Designing an antibody Fv against a Serratia OmpR/PhoB-type domain-containing protein

Target sequence: MDRKKLFGFWVEPDLQIDVKHNRIVRLSTDKPSANFSCAIVSLKEVTMAILTYLLKHAGDKYVSRQELLSEVIGKMNYSSSNQFLWQELKELKLKLALLGISEEIIITSRSKGISISRGDIKTLYY

Starting heavy (HC) and light (LC) chains, each numbered sequentially: VH: EVQLVESGGGLVQPGGSLRLSCAASGFKGRKTFTHWVRQSPGKGLEWVARILMQHEIIRYADSVKGRFTISADTSKNTAYLQMNSLRAEDTAIYYCSRRRNLFFNPPTYWGQGTLVTVSS VL: DIQMTQSPILLSASVGDRVTITCRASQDIYFVVAWYQQRTNGSPRLLIYSAFRLKSGVPSRFSGSRSGTDFTLTISSLQPEDEADYYCQQSLSAPLTFGAGTKVEIK

Structure prediction before any mutation:
């Protein structure tokens, strides 16, 4: 079962994180005339990997910056630098804001690392 | 259902202290930010402070930094605002508010507020 | 800090009128905007979140829109119970900031 392929996440009421296609999709729940039926942002592969790692591992705790550097960024053959991580987190916050999501869901602590406000999140596997 | 109840308001002289409480019920253990927002005649709504209870991640408005302290007791599902060195301009109705524990929602649930009057 | 400039301050309209309230952000906040209603002696009530999205239980006559940093709350057909103060609010980052408010009165 450790070989299950992550499909994505569903965040109620209207958000899909589509890991396979590196995108976040926000569905319309309301008036078709005034509202967009679907909003989509694309993420770079490394940015999606950071997001999914946080969603999987940061539950009630922080993930250290070093852990993100070694377990995600370094394993994807990117520069394992704090500058690279900072830029990717900034990009993630921007993409979320384009979907109307507060940057405050990404929680940072200088001493403890990075966490995410999860809400009601369902993990989906193939 | 979901309910927020503020308490601890009252009349106090400048320089005095008050402690406000925000008791929550009906939340099914969801983590979220709890906010204090105040409203005064003529100034409207002003955000004061927030806390993410289990992480104790805290932020204050500049106008209250150093004088107010936000805290929480997760076992009682209660947030607190300790207000010290009170000034006349702190006179307001103080609301607590919580986000629905979802990505999208701003402060969603609001209590009825508690009045703080700072007067000689 | 992100300033939210709301207009008009006061709006007087008749039942059935289309009412429009605007709010301008001092910088790009994308869609991270909410609208609140506050009736006399009441607490703020969330109407719209993420610029467009109607909160559950809010009548469909309320809608929101965005053009750049300009945001609009529209009431398509004003009802007597819509007499209230209305506030925009940005939630992109702390400090969270509100518009100064719009008082909507029924003629």
């Amino acid at each position: 079962m450790d070989r299950k392929k992550l499909f994505g996440f569903w965040v109620e009421p209207d958000l899909q994180i589509d890991v396979k296609h590196n995108r976040i999709v926000r569905l319309s729940t309301d008036k078709p005339s005034a509202n967009f039926s679907c909003a989509i942002v694309s993420l770079k592969e490394v940015t999606m990997a950071i997001l999914t790692y946080l969603l999987k591992h940061a539950g009630d705790k922080y993930v250290s910056r070093q852990e993100l550097l070694s377990e995600v960024i370094g394993k994807m053959n990117y520069s394992s630098s704090n500058q690279f991580l900072w830029q990717e987190l900034k990009e993630l916050k921007l993409k979320l804001a384009l979907l109307g999501i507060s940057e405050e869901i990404i929680i940072t602590s200088r001493s403890k690392g990075i966490s995410i406000s999860r809400g009601d999140i369902k993990t989906l596997y193939y | 259902e979901v309910q927020l109840v503020e308490s601890g308001g009252g009349l106090v002289q400048p320089g005095g202290s008050l402690r406000l409480s925000c008791a929550a019920s009906g939340f099914k253990g969801r983590k979220t930010f709890t906010h204090w927002v105040r409203q005064s005649p003529g100034k409207g709504l002003e955000w004061v402070a927030r806390i993410l209870m289990q992480h104790e991640i805290i932020r204050y408005a500049d106008s209250v930094k150093g004088r107010f302290t936000i805290s929480a007791d997760t076992s009682k599902n209660t947030a607190y605002l300790q207000m010290n060195s009170l000034r006349a301009e702190d006179t307001a109705i103080y609301y607590c508010s919580r986000r629905r524990n979802l990505f999208f929602n701003p402060p969603t649930y609001w209590g009825q507020g508690t009045l703080v009057t700072v007067s000689s | 800090d992100i300033q939210m400039t709301q207009s008009p301050i006061l709006l007087s309209a008749s039942v059935g009128d289309r009412v429009t309230i605007t709010c301008r952000a001092s910088q790009d906040i994308y869609f991270v905007v909410a609208w609140y209603q506050q009736r006399t002696n009441g607490s703020p009530r969330l109407l719209i979140y993420s610029a467009f999205r109607l909160k559950s239980g809010v009548p469909s006559r309320f809608s929101g829109s965005r053009s750049g940093t300009d945001f609009t709350l529209t009431i398509s057909s004003l009802q007597p119970e819509d007499e209230a103060d209305y506030y925009c609010q940005q939630s992109l980052s702390a400090p969270l900031t509100f518009g100064a408010g719009t008082k909507v009165e029924i003629k």

All structures and outcomes here are computed predictions, and none has been measured.

1. HC I57 rests against target Y62 and I107, and LC Y30 against the target helix at L94, A97 and L98. What follows from HC I57R with LC Y30F? Result: Predicted affinity decreases, so the starting design remains the reference, our best so far. Phenylalanine keeps the helix contacts, while arginine keeps I107 but loses Y62. That loss or the missing hydroxyl may matter, but the trial cannot separate the swaps.

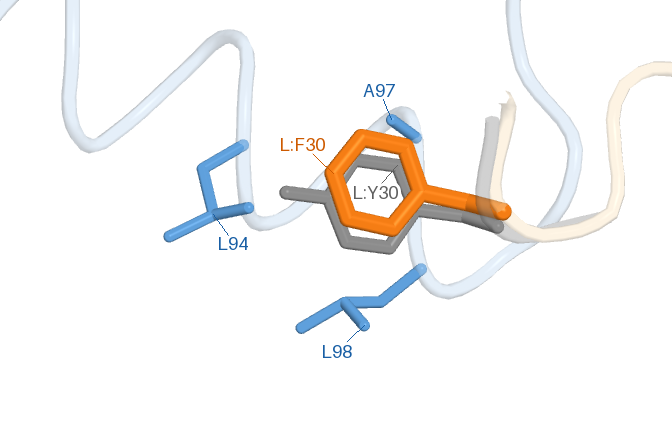
LC Y30F beside target L94, A97 and L98, with the old side chain gray, the new one orange and the target's residues blue. Here and below, any dashes link polar atoms that lie close in one sampled model; a bond that most other predictions lack is treated as absent in the text.

2. HC R50 forms a salt bridge with target E104, and LC F31 lies against target L98. How do HC R50F and LC F31T fare together? Result: This is a poorer predicted binder, and the reference stands. HC F50 touches E104 but cannot pair with its charge. LC T31 trades L98 for a hydrogen bond to the target G100 backbone, which probably cannot repay the lost charge pairing and nonpolar contact.

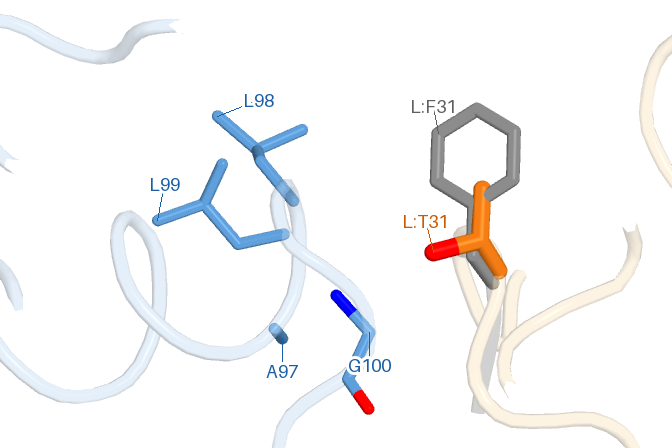
LC F31T with target A97, L98, L99 and G100.

3. The ring of HC F104 sits against P13 in a target loop. What happens with HC F104A? Result: Predicted affinity increases, and this design becomes the reference. Alanine has no persistent target contact, while HC K31 gains a hydrogen bond to the target I116 backbone. The local contacts do not explain the gain; perhaps a smaller residue lets CDR-H3 settle more easily.

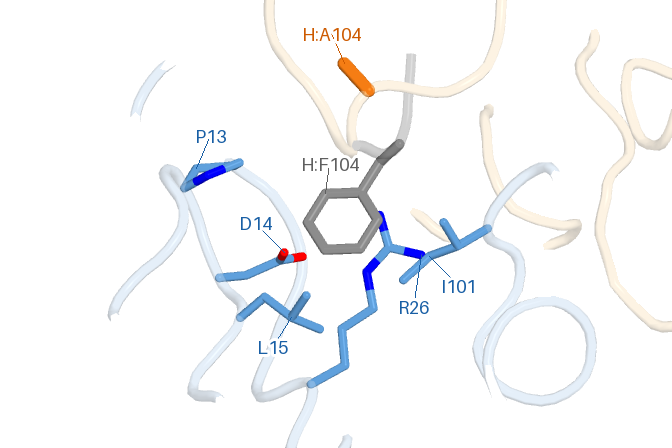
HC F104A with target P13, D14, L15, R26 and I101.

4. HC K31, in CDR-H1, now hydrogen-bonds to target G59, S115, I116 and S117. What does reversing its charge with HC K31D do? Result: The swap is predicted to be neutral and is not kept. Aspartate holds none of those contacts, but neighboring HC R30 gains a salt bridge to target D60, which may compensate.

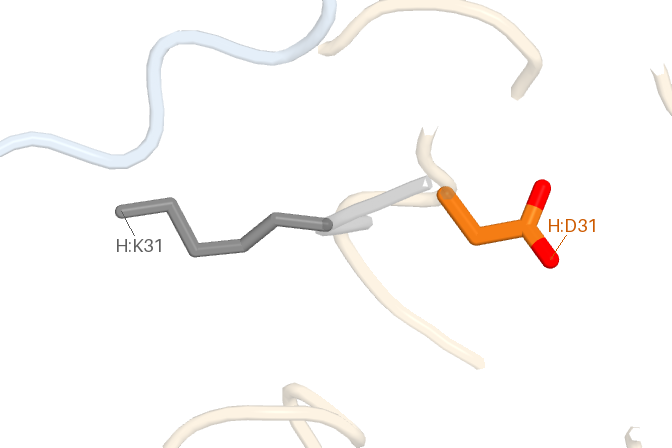
HC K31D, with the old binder laid onto the new pose and no target residue near enough to draw.

5. HC R30 only grazes target D120 in the reference. How does HC R30P change things? Result: Predicted affinity stays about the same, and so the reference is retained. Proline settles against target G119 and D120, but HC K31 loses its bond to target I116 and HC F33 leaves target E104. The gains and losses plausibly cancel.

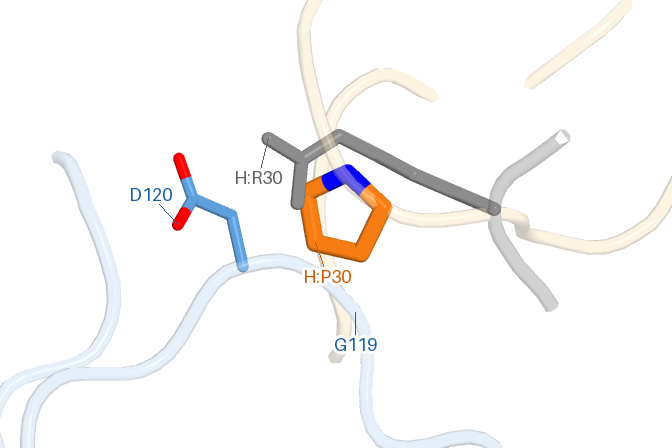
HC R30P with target G119 and D120.

6. HC N105, in CDR-H3, hydrogen-bonds to the target backbone at G100 and S102. What comes of HC N105L, similar in size but nonpolar? Result: The design is more likely to bind, by the model, and becomes the reference. Leucine gives up those bonds and covers target P13. HC L102 also reaches target E12, and LC Y49 bonds to target D14. A nonpolar side chain probably suits the proline ring and may help seat nearby residues.

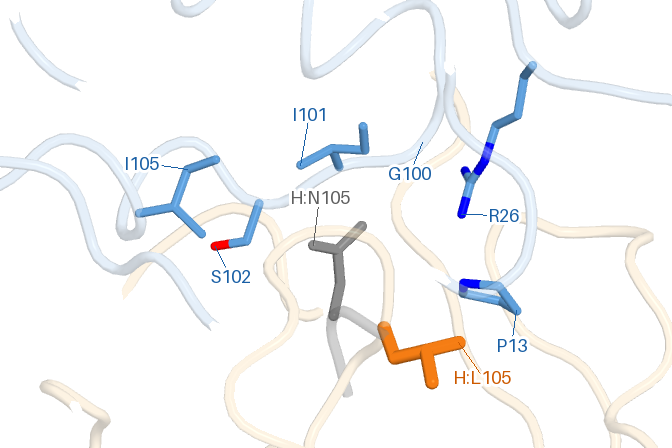
HC N105L with target P13, R26, G100 and S102.

7. Framework residue LC Y49 hydrogen-bonds to target D14, while the backbone of LC L92 bonds to target S102 and E103. What about LC Y49N with LC L92F? Result: Predicted affinity decreases sharply, and neither swap is kept. The pose shifts, with asparagine losing D14 and merely brushing target R26, and phenylalanine moving to target L94 and A97. Losing polar anchors at both sites is a likely cause, though either swap could dominate.

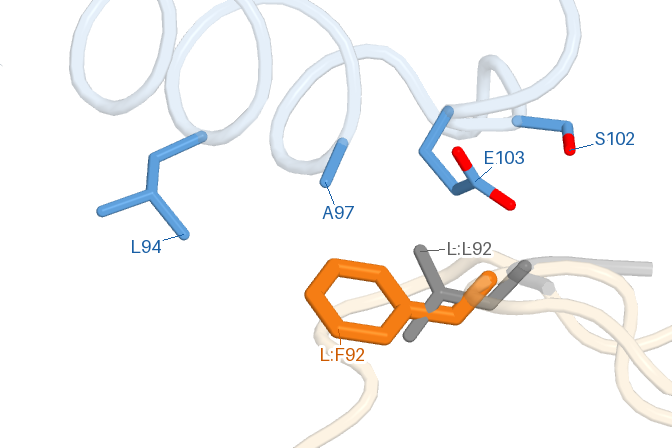
LC L92F with target L94, A97, S102 and E103.

8. In CDR-L3, the backbones of LC S91 and LC A94 bond to target S102 and E104, respectively. Where do LC S91T and LC A94R lead? Result: The pair is predicted to be deleterious and is dropped. Threonine preserves the S102 bond, but arginine loses the E104 bond and forms no salt bridge in return. A nearby opposite charge apparently offers little without suitable geometry, although threonine may share the blame.

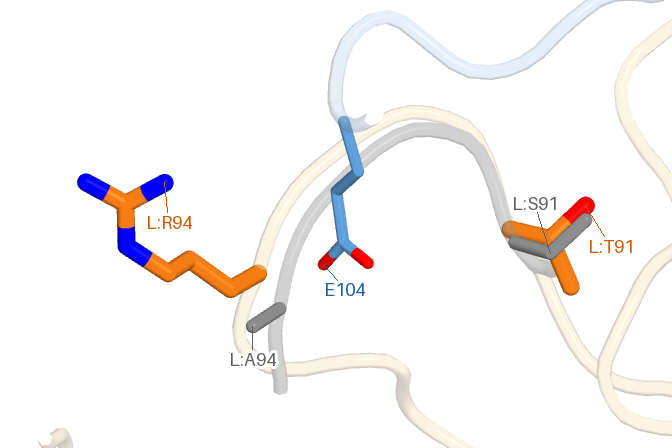
LC A94R and LC S91T with target E104.

9. HC A104 now bonds through its backbone to target R26. What is the effect of HC A104Y? Result: The design is a far poorer predicted binder, so alanine stays. Tyrosine lies against target P13 and R26, but the backbone bond disappears and HC L105 loses P13. Since alanine also outperformed phenylalanine, an aromatic ring here probably crowds the loop.

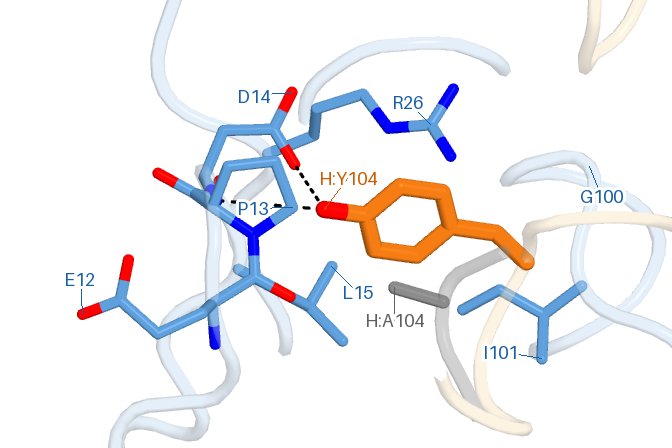
HC A104Y with target E12, P13, D14 and R26.

10. HC I57 now only skims target Y62 and I107, and HC L102 leans on target E12. What should we expect from HC I57D with HC L102P? Result: This is a better predicted binder, and both swaps enter the reference. Aspartate touches I107, and proline lies along target S117, R118 and G119. In CDR-H2, HC L52, Q54 and H55 gain contacts with target S117, D60 and S115, respectively, as HC K31 lets go. Proline may stiffen CDR-H3 in a useful shape, but neither swap can be credited alone.

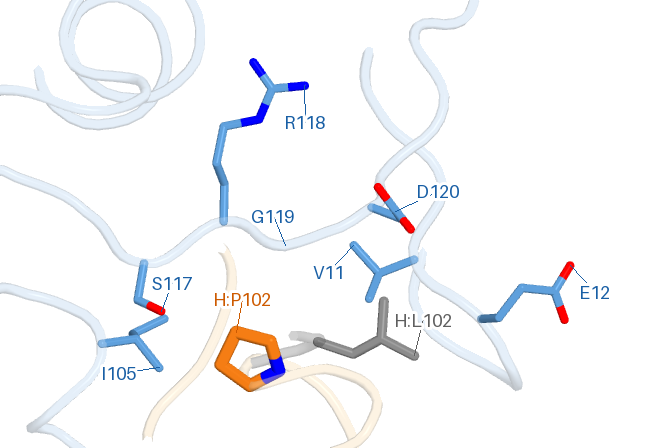
HC L102P with target E12, S117, R118 and G119.

11. HC K31 now has no lasting target contact, and LC S91 bonds through its backbone to target S102. How does the design respond to HC K31S with LC S91Y? Result: The pair is predicted to be beneficial and joins the reference. HC S31 stays free, while tyrosine keeps the backbone bond, rests on S102 and bonds to the target G100 backbone. HC F103 also reaches target I17, L51 and L96. The gain may reflect the tyrosine contacts and deeper burial of HC F103, though the swaps are not tested separately.

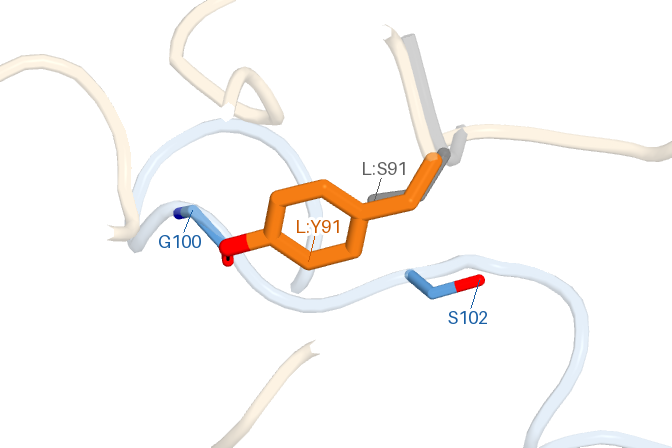
LC S91Y with target G100 and S102.

12. HC Q54 lies against target D60, and LC L96 just reaches target E104. What do HC Q54E and LC L96E bring? Result: The design is about as likely to bind, by the model, and the reference holds. Each glutamate sits near a like charge, and HC R99 loses its salt bridge to E104. New hydrogen bonds from HC S31 to target D60 and S117 may offset the cost.

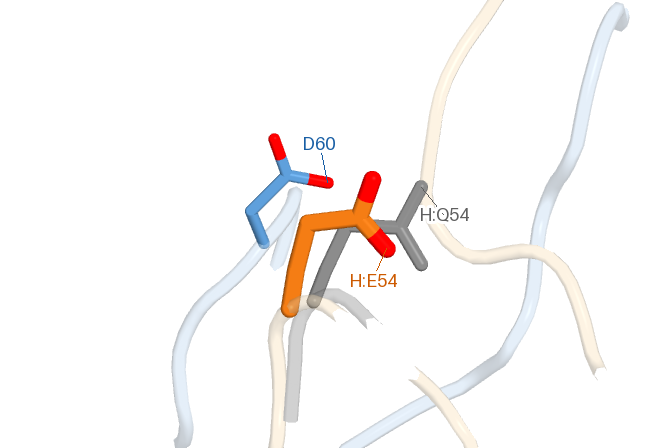
HC Q54E with target D60.

13. LC V32 nestles among target A97, G100, I101 and S102, while LC S56 makes no stable contact. What happens with LC V32Q and LC S56D? Result: The design is much less likely to bind, by the model, and is set aside. Glutamine bonds to the I101 backbone and aspartate forms a salt bridge with target K31, yet HC F103 loses target L51 and LC L54 loses target T29. A longer, polar residue may fit the valine's site poorly, but the contacts do not fully explain so large a drop.

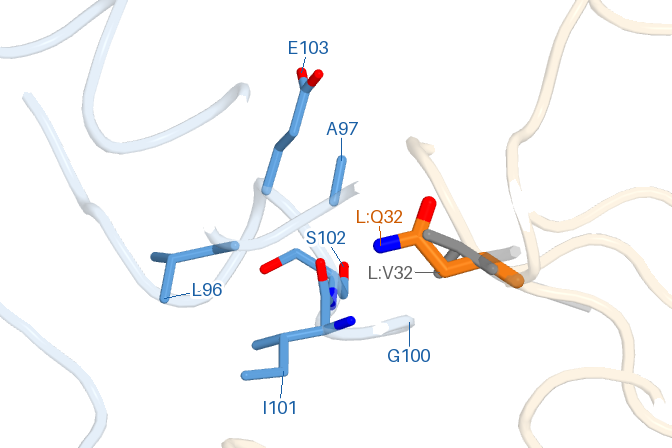
LC V32Q with target A97, G100, I101 and S102.

14. LC F31 rests on target L98, and LC F52 lightly brushes target S37. How do LC F31R and LC F52V compare with the reference? Result: Predicted affinity is essentially unchanged, and neither swap is adopted. Arginine makes only glancing contacts around L98, valine has no steady partner, and LC S50 moves its hydrogen bonding from target R26 and G100 to L99. Both rings may be peripheral enough to spare.

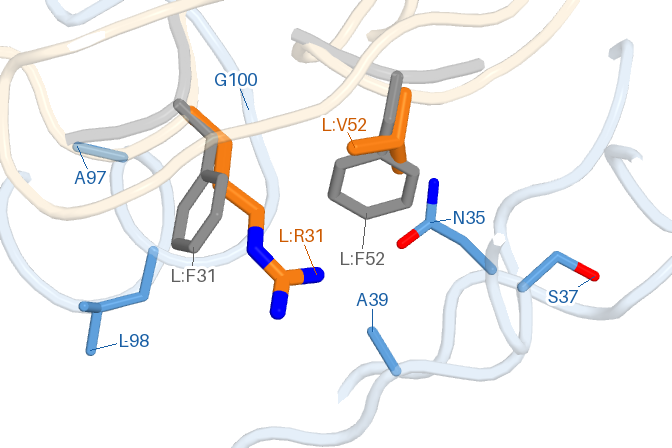
LC F31R and LC F52V with target S37, A39, A97, L98 and G100.

The best design comes from trial 11 and is a far better predicted binder than the start. It carries HC K31S, I57D, L102P, F104A and N105L, together with LC S91Y.

Final sequences: VH: EVQLVESGGGLVQPGGSLRLSCAASGFKGRSTFTHWVRQSPGKGLEWVARILMQHEDIRYADSVKGRFTISADTSKNTAYLQMNSLRAEDTAIYYCSRRRNPFALPPTYWGQGTLVTVSS VL: DIQMTQSPILLSASVGDRVTITCRASQDIYFVVAWYQQRTNGSPRLLIYSAFRLKSGVPSRFSGSRSGTDFTLTISSLQPEDEADYYCQQYLSAPLTFGAGTKVEIK

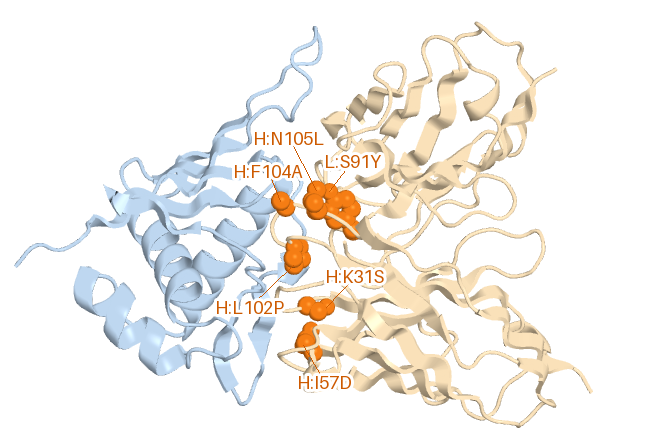
The whole final complex, with the target pale blue, the binder pale orange and side chains that differ from the start as orange spheres.

What, then, does this target want from a binder? The predictions favor a nonpolar center on CDR-H3. HC F103, never itself swapped, sits among target V11, L15, I17, L51, L96, I101, I105 and I116. Beside it, the clearest preferences are a small residue at HC 104 and leucine at HC 105 against target P13. Proline at HC 102 and aspartate at HC 57 are favored as a pair.

On the light chain, the favored design lays LC Y30 and compact LC V32 against the target surface from L94 to S102. LC Y91, supported only alongside HC K31S, bonds to target G100 and S102. Other polar anchors join the LC L92 backbone to target S102 and E103, LC Y49 to target D14, and positively charged HC R50 and R99 to target E104. HC 30 and 31 appear more tolerant.

The predictions argue against an aromatic ring at HC 104. With less certainty, because those swaps came in pairs, they also discourage removing the charge at HC 50, shortening LC Y49, or placing an aromatic at LC 92, arginine at LC 94 or HC 57, or glutamine at LC 32.